User: How does a binder grip a site where exposed hydrophobic side chains and an open strand edge lie beside a charged loop? The target is a FeoA domain protein from Veillonellaceae, and the binder is an 80-residue minibinder.

Target sequence: MPLSMLQRGESGVVKSIHGKQKDIRHLADLGVVVGATVKAVNEIEGNIIIEVKGSRLAMNKIMANRIILDV

Starting binder: DEVLSDAEHERLIRRVASDFAREQRAKARSPRDLRHVRIKVEFVRQIARSAARRIPRRRAFLKRLRRAVEAFKDAIVVPN

This is the structural model for those sequences.
Amino acid sequence: MPLSMLQRGESGVVKSIHGKQKDIRHLADLGVVVGATVKAVNEIEGNIIIEVKGSRLAMNKIMANRIILDV
Amino acid sequence: DEVLSDAEHERLIRRVASDFAREQRAKARSPRDLRHVRIKVEFVRQIARSAARRIPRRRAFLKRLRRAVEAFKDAIVVPN
């Protein structure tokens, strides 16, 4: 399930991350790696805010669609 | 509750983005922080323009912008 489909308050475990290697590395530096737990905190104008490892990350739907979760 | 023109939407977006930028720059401790502030402010502007296309009434529009600013205040934006 893409991260963009996660409803506020729900959590999922990252199954795979797709896209350019630069983007995958950037997400990894921020704690978004396969096996990480992410929680949807809010959605505003098609942008999602997640919590991972105590930090809040904001991204648009394009980036969120590249992150596939197991729920 | 006032219905906003395009010019009025833009004026409010400019005010909100300016206030947000000032707040974020006051927290910045390095040139890297300042670069990230620019990214966050642009993200807020894009969200505000998206909201302006759908929300014509002043109170609802400002409420949405306030929620966006509050949500992104302590977030790291993942640029695309």

Reply: It has to cover the nonpolar surface while leaving polar groups access to partners or water. In the starting design, binder helices 2 and 3 meet the target around E45, which forms salt bridges with binder R54 and R64. In the binder's tail, I76 and V78 pair with the target's strand through backbone hydrogen bonds. However plausible they seem, all the structures and binding effects here are computed, not measured.

User: Binder A51, in helix 2, rests against target E45. What does A51→N do?

Reply: This variant is predicted to bind much more weakly than the start, which remains the reference. It has no reliable placement on the target, so its contacts are unknown. Possibly a polar amide is hard to accommodate so close to the glutamate.

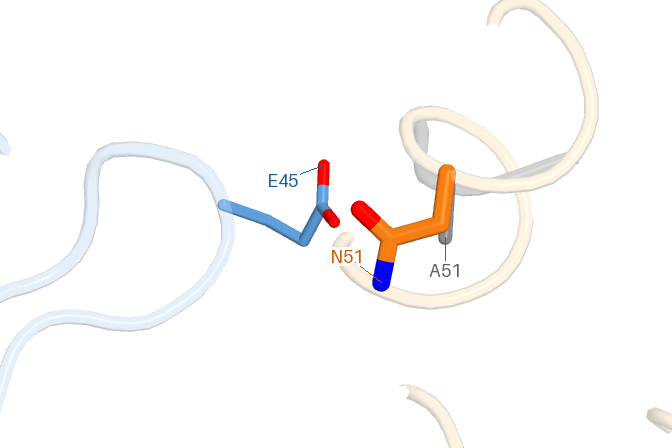
A51→N beside target E45, with the variant laid onto the earlier pose, the old side chain gray, the new one orange and the target blue. Each close-up shows one of several predicted models, with close polar atoms joined by dashes; a bond that most other predictions lack is treated as absent in the text.

User: What about A51→V, at that same contact with target E45?

Reply: Predicted binding is tighter, and this variant becomes the reference. Valine still lies against E45, and binder R67 no longer sits near the like charge of target R8. A compact nonpolar branch may fill the space better than a methyl group.

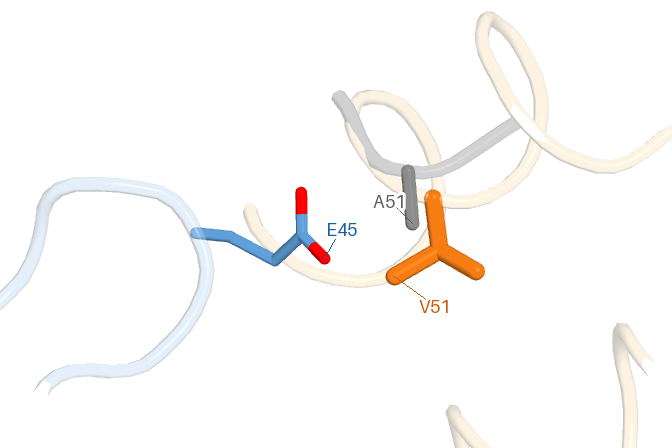
A51→V next to target E45.

User: Binder D74, in the loop after helix 3, only grazes target R56. How does D74→L fare?

Reply: It is predicted to bind far more weakly, so aspartate stays. Leucine makes the same marginal contact with R56, and the contacts do not explain the loss.

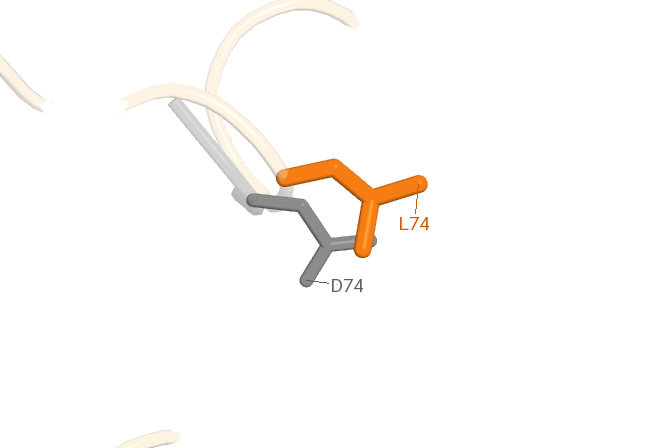
D74→L, with no target residue near enough to draw.

User: Binder V51 sits against target E45. What happens with V51→K?

Reply: Much weaker binding is predicted, and valine is retained. Lysine finds no stable partner on the target, and binder R64 loses its salt bridge to E45, although binder N80 gains contact with target N60. The position probably suits a small nonpolar group better than a long charged one, even with an opposite charge nearby.

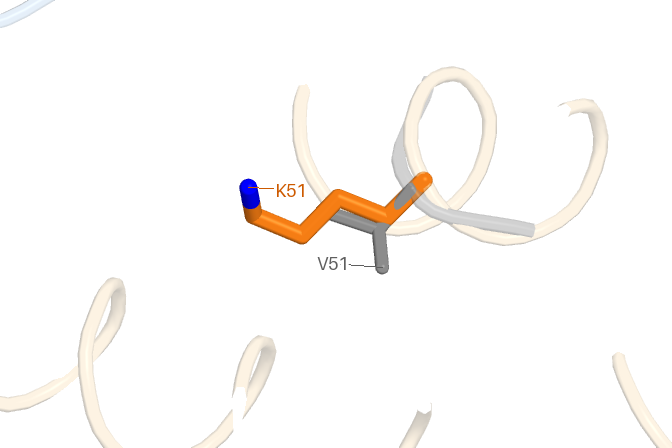
V51→K, with the old binder laid onto the new pose and no target residue close enough to show.

User: In helix 3, binder F72 covers target I44, I49 and A58. What does F72→W give?

Reply: The variant is predicted to bind much more weakly and is set aside. Its position on the target is too uncertain to assign contacts. The larger indole may fit this hydrophobic patch less well than a phenyl ring.

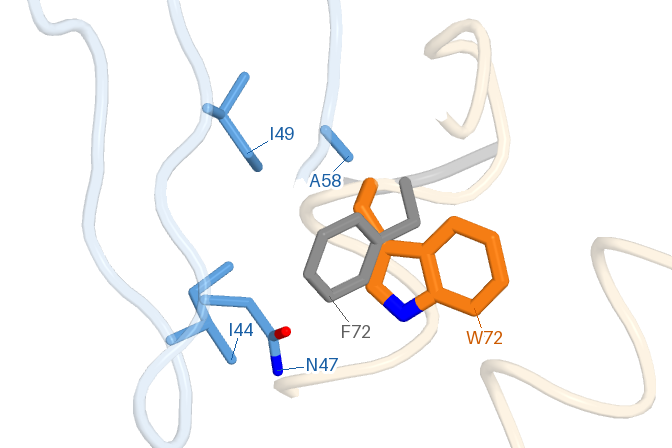
F72→W among target I44, N47, I49 and A58.

User: Binder A75, in the tail loop, touches target R56. And A75→M?

Reply: Modelled binding is far weaker, so alanine remains. Methionine lies against target I49 instead, and binder S50 loses its hydrogen bond to target E45. The longer side chain may disturb how the tail settles beside the strand.

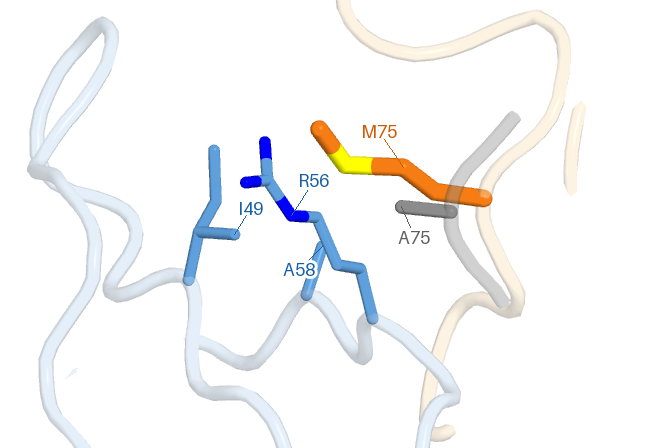
A75→M with target I49, R56 and A58.

User: Binder S50, in helix 2, hydrogen-bonds to target E45. What comes of S50→R?

Reply: It is predicted to bind about as tightly as the reference, which keeps serine. Arginine bonds to the backbone of E45, while binder P79 loses contact with target H26. The added charge yields no salt bridge, so this looks like an even trade of polar contacts.

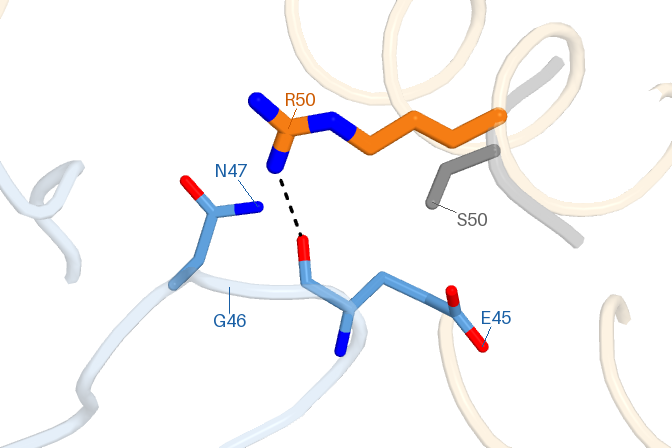
S50→R near target E45, G46 and N47.

User: Binder F43, also in helix 2, leans on target N47, A58 and M59. How does F43→H compare?

Reply: This variant is predicted to bind more tightly, so H43 joins V51 in the reference. Histidine hydrogen-bonds to N47. Binder R64 now also presses against target E45, and binder R67 against target I44, while the hydrogen bond from binder S50 disappears. A polar ring plausibly suits the neighboring amide, but the gain could also come from those wider shifts.

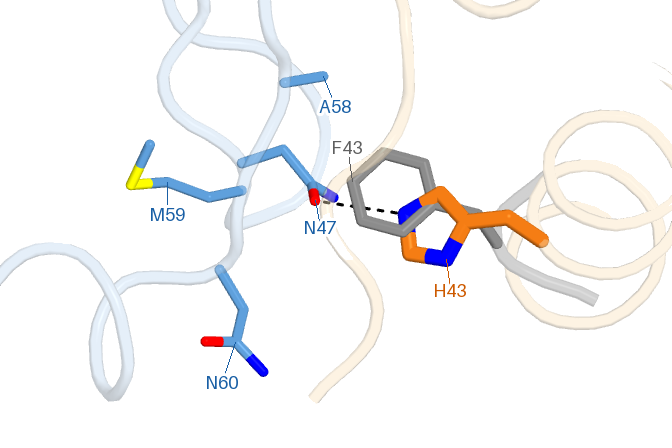
F43→H with target N47, A58, M59 and N60.

User: In helix 3, binder R67 and A71 contact target I44, while binder A68 just brushes target I44 and E45. What do R67→F, A68→Y and A71→N do together?

Reply: The predicted result is much weaker binding, and none is kept. All three new side chains touch I44, with F67 also reaching target N42 and N71 hydrogen-bonding to it. Binder S50 regains its bond to E45, but binder R64 loses its packing there, binder F72 leaves I44, and binder N80 loses a hydrogen bond to target N60. Crowding around I44 is possible, though no single mutation can be blamed.

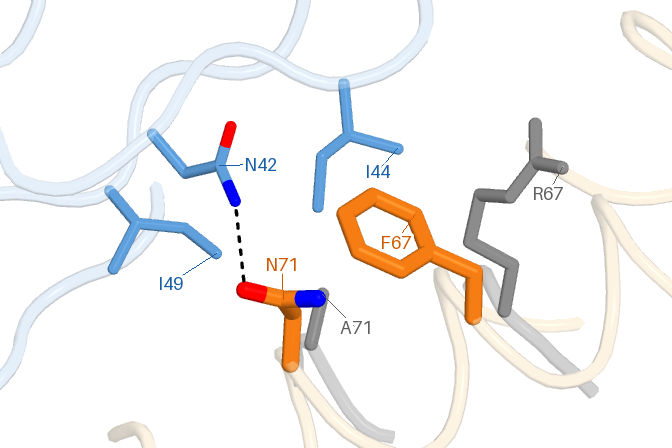
A71→N and R67→F beside target N42, I44 and I49.

User: Binder A17, in helix 1, has no lasting target contact, binder A68 skims target I44 and E45, and the binder's terminal N80 hydrogen-bonds to target N60. What about A17→V, A68→I and N80→Q?

Reply: Tighter binding is predicted, and all three enter the reference. I68 nestles against I44 and E45, V17 still has no steady partner, and Q80 only grazes target N60 and M63. Binder R64 and R67 give up their packing on E45 and I44, respectively. Better nonpolar coverage by I68 is a reasonable guess, but its effect cannot be separated from the other two.

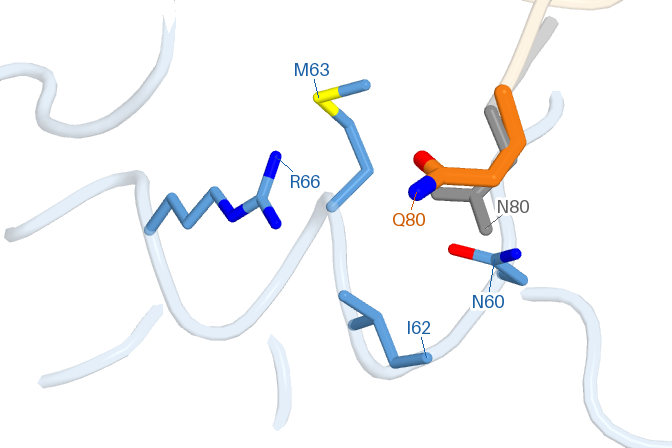
N80→Q near target N60, I62, M63 and R66.

User: Binder H43 lies against target N47 and hydrogen-bonds to it. What does H43→Y change?

Reply: Predicted binding is essentially unchanged, so histidine stays. Tyrosine preserves both interactions with N47, which suggests that either polar ring can serve here.

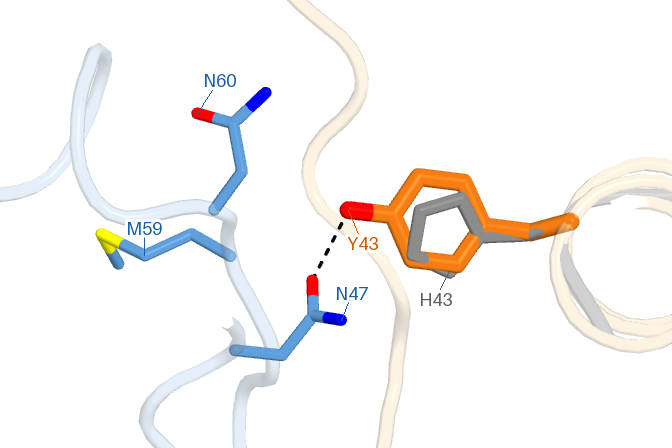
H43→Y with target N47, M59 and N60.

User: Binder R54, in helix 2, forms a salt bridge with target E45, binder A71 touches target I44, and binder D74 barely reaches target R56. How do R54→K, A71→L and D74→V fare?

Reply: The combination is predicted to bind more weakly and is dropped. Lysine keeps the salt bridge, leucine contacts target N42 as well as I44, and valine remains marginal at R56. Binder R67 returns to I44 but also approaches the positive charge of target R8. That repulsion or the bulk at binder position 71 might contribute, though neither is isolated.

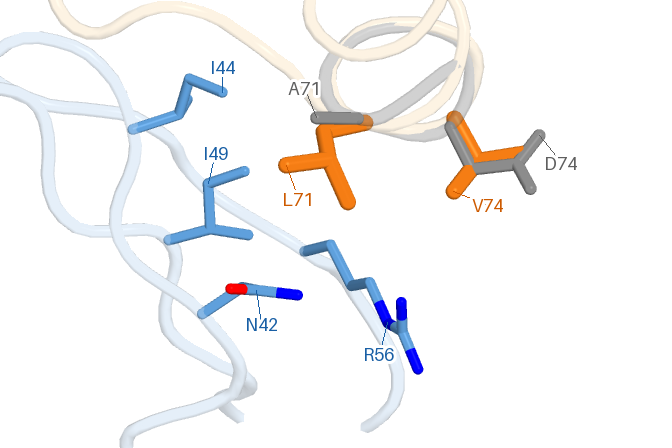
A71→L and D74→V with target N42, I44, I49 and R56.

User: Binder F72 now sits on target I44, N47 and A58. What follows from F72→V?

Reply: Weaker binding is expected, and phenylalanine is retained. Valine only brushes target I44 and I49, probably because it is too short to fill the ring's place. New contacts from binder A75 to target L57 and from binder Q80 to target I62 apparently do not compensate.

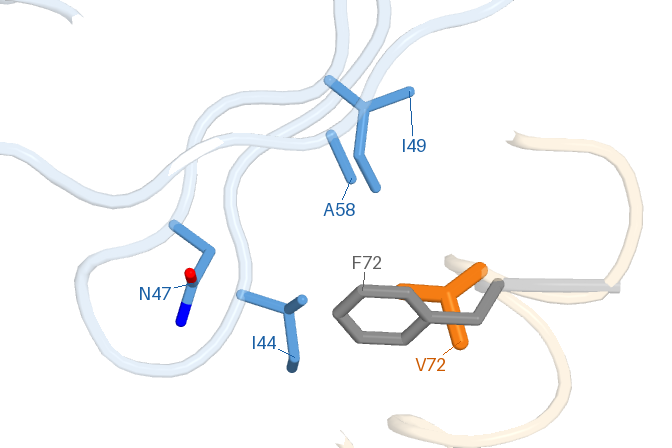
F72→V among target I44, N47, I49 and A58.

User: Binder H43 has its hydrogen bond and packing with target N47. What if H43→F restores the original residue?

Reply: The variant is predicted to bind about equally well, and the reference keeps histidine. Phenylalanine rests on N47 without the hydrogen bond, so that bond appears dispensable here. Histidine's earlier advantage seems to depend on the surrounding sequence.

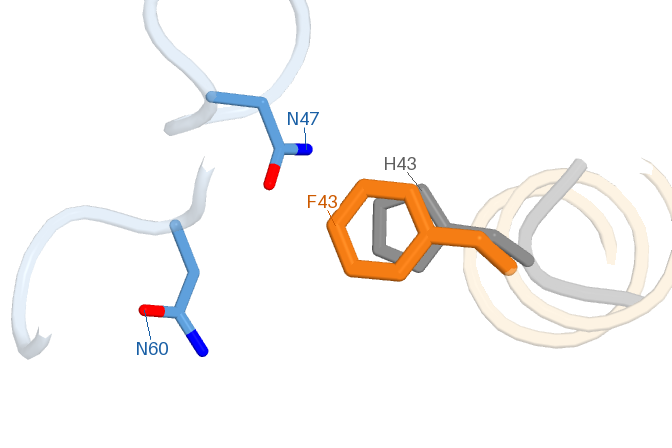
H43→F beside target N47 and N60.

User: Binder R64, in helix 3, makes a salt bridge to target E45. What is the effect of R64→Q?

Reply: There is little change in predicted binding, so arginine remains. Glutamine hydrogen-bonds to E45, and binder R67 gains contact with target I44. A neutral donor may suffice while binder R54 still supplies a positive charge.

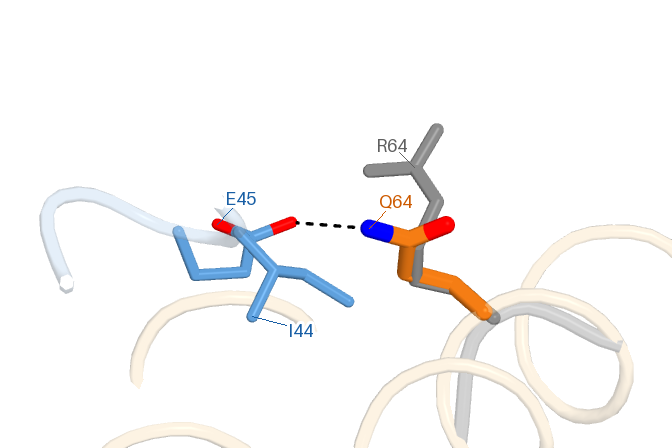
R64→Q with target I44 and E45.

User: With binder F72 on target I44, N47 and A58, how does F72→W behave in the current reference?

Reply: It is predicted to bind more weakly and is not adopted. Tryptophan touches the same residues, but binder H43 loses its hydrogen bond to N47, perhaps a sign that the larger ring displaces its neighbors. Taken with the valine result, this suggests a space sized for phenylalanine.

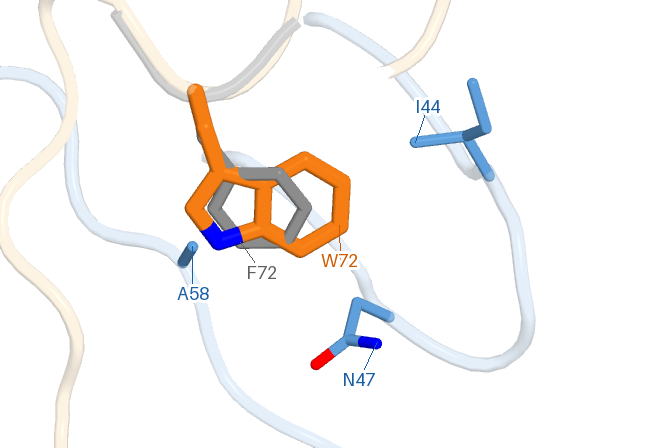
F72→W against target I44, N47 and A58.

User: Binder D74 still only skims target R56. What does D74→L do in this background?

Reply: This time predicted binding holds level, and aspartate stays. Leucine again hardly touches R56. The large loss seen earlier seems to depend on the rest of the design, for reasons the contacts do not reveal.

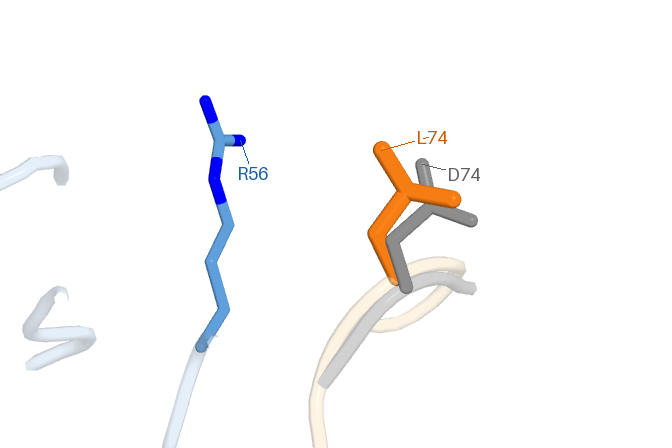
D74→L near target R56.

User: Binder P79, near the tail's tip, rests on target H26. What about P79→V?

Reply: It is predicted to bind much as the reference does, so proline is kept. Valine makes only glancing contacts with target D23, H26 and M63, suggesting that close packing on H26 contributes little.

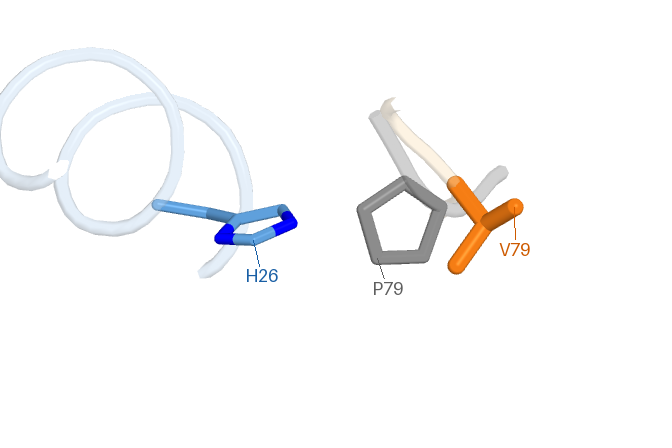
P79→V beside target H26.

User: Which design ranks highest overall?

Reply: The current reference, carrying A17→V, F43→H, A51→V, A68→I and N80→Q. It is predicted to bind far more tightly than the start, and its interface is modelled with confidence.

Its sequence: DEVLSDAEHERLIRRVVSDFAREQRAKARSPRDLRHVRIKVEHVRQIARSVARRIPRRRAFLKRLRRIVEAFKDAIVVPQ

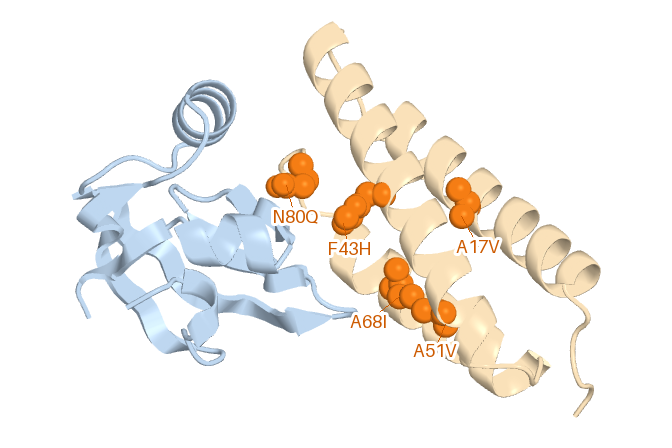
The whole final complex, with the target pale blue, the binder pale orange and the side chains that differ from the start as orange spheres.

User: What does this target want from a binder?

Reply: The predictions favor closely fitted nonpolar side chains around target I44 and E45, with polar partners for the glutamate's charge. Binder I47, V51 and I68 flank E45, while binder I68, A71 and F72 cover I44. Among the residues tried, valine is preferred at binder position 51 and phenylalanine at 72. Binder R54 and R64 supply salt bridges, though glutamine serves about as well at 64. At binder position 43, histidine, tyrosine and phenylalanine all fit against target N47 in the final background.

The favored design also retains the tail's backbone pairing with target R56 and A58. There, binder I76 covers target L30 and L57, and binder V78 covers target L27, M59 and M63, although no variant tests either position.

The predictions disfavor asparagine or lysine at binder position 51, a smaller or larger side chain at 72, and methionine in place of the small A75. Both combinations that enlarge binder A71 also rank lower, without isolating the cause. Overall, they favor side chains sized to the available space over added bulk or charge.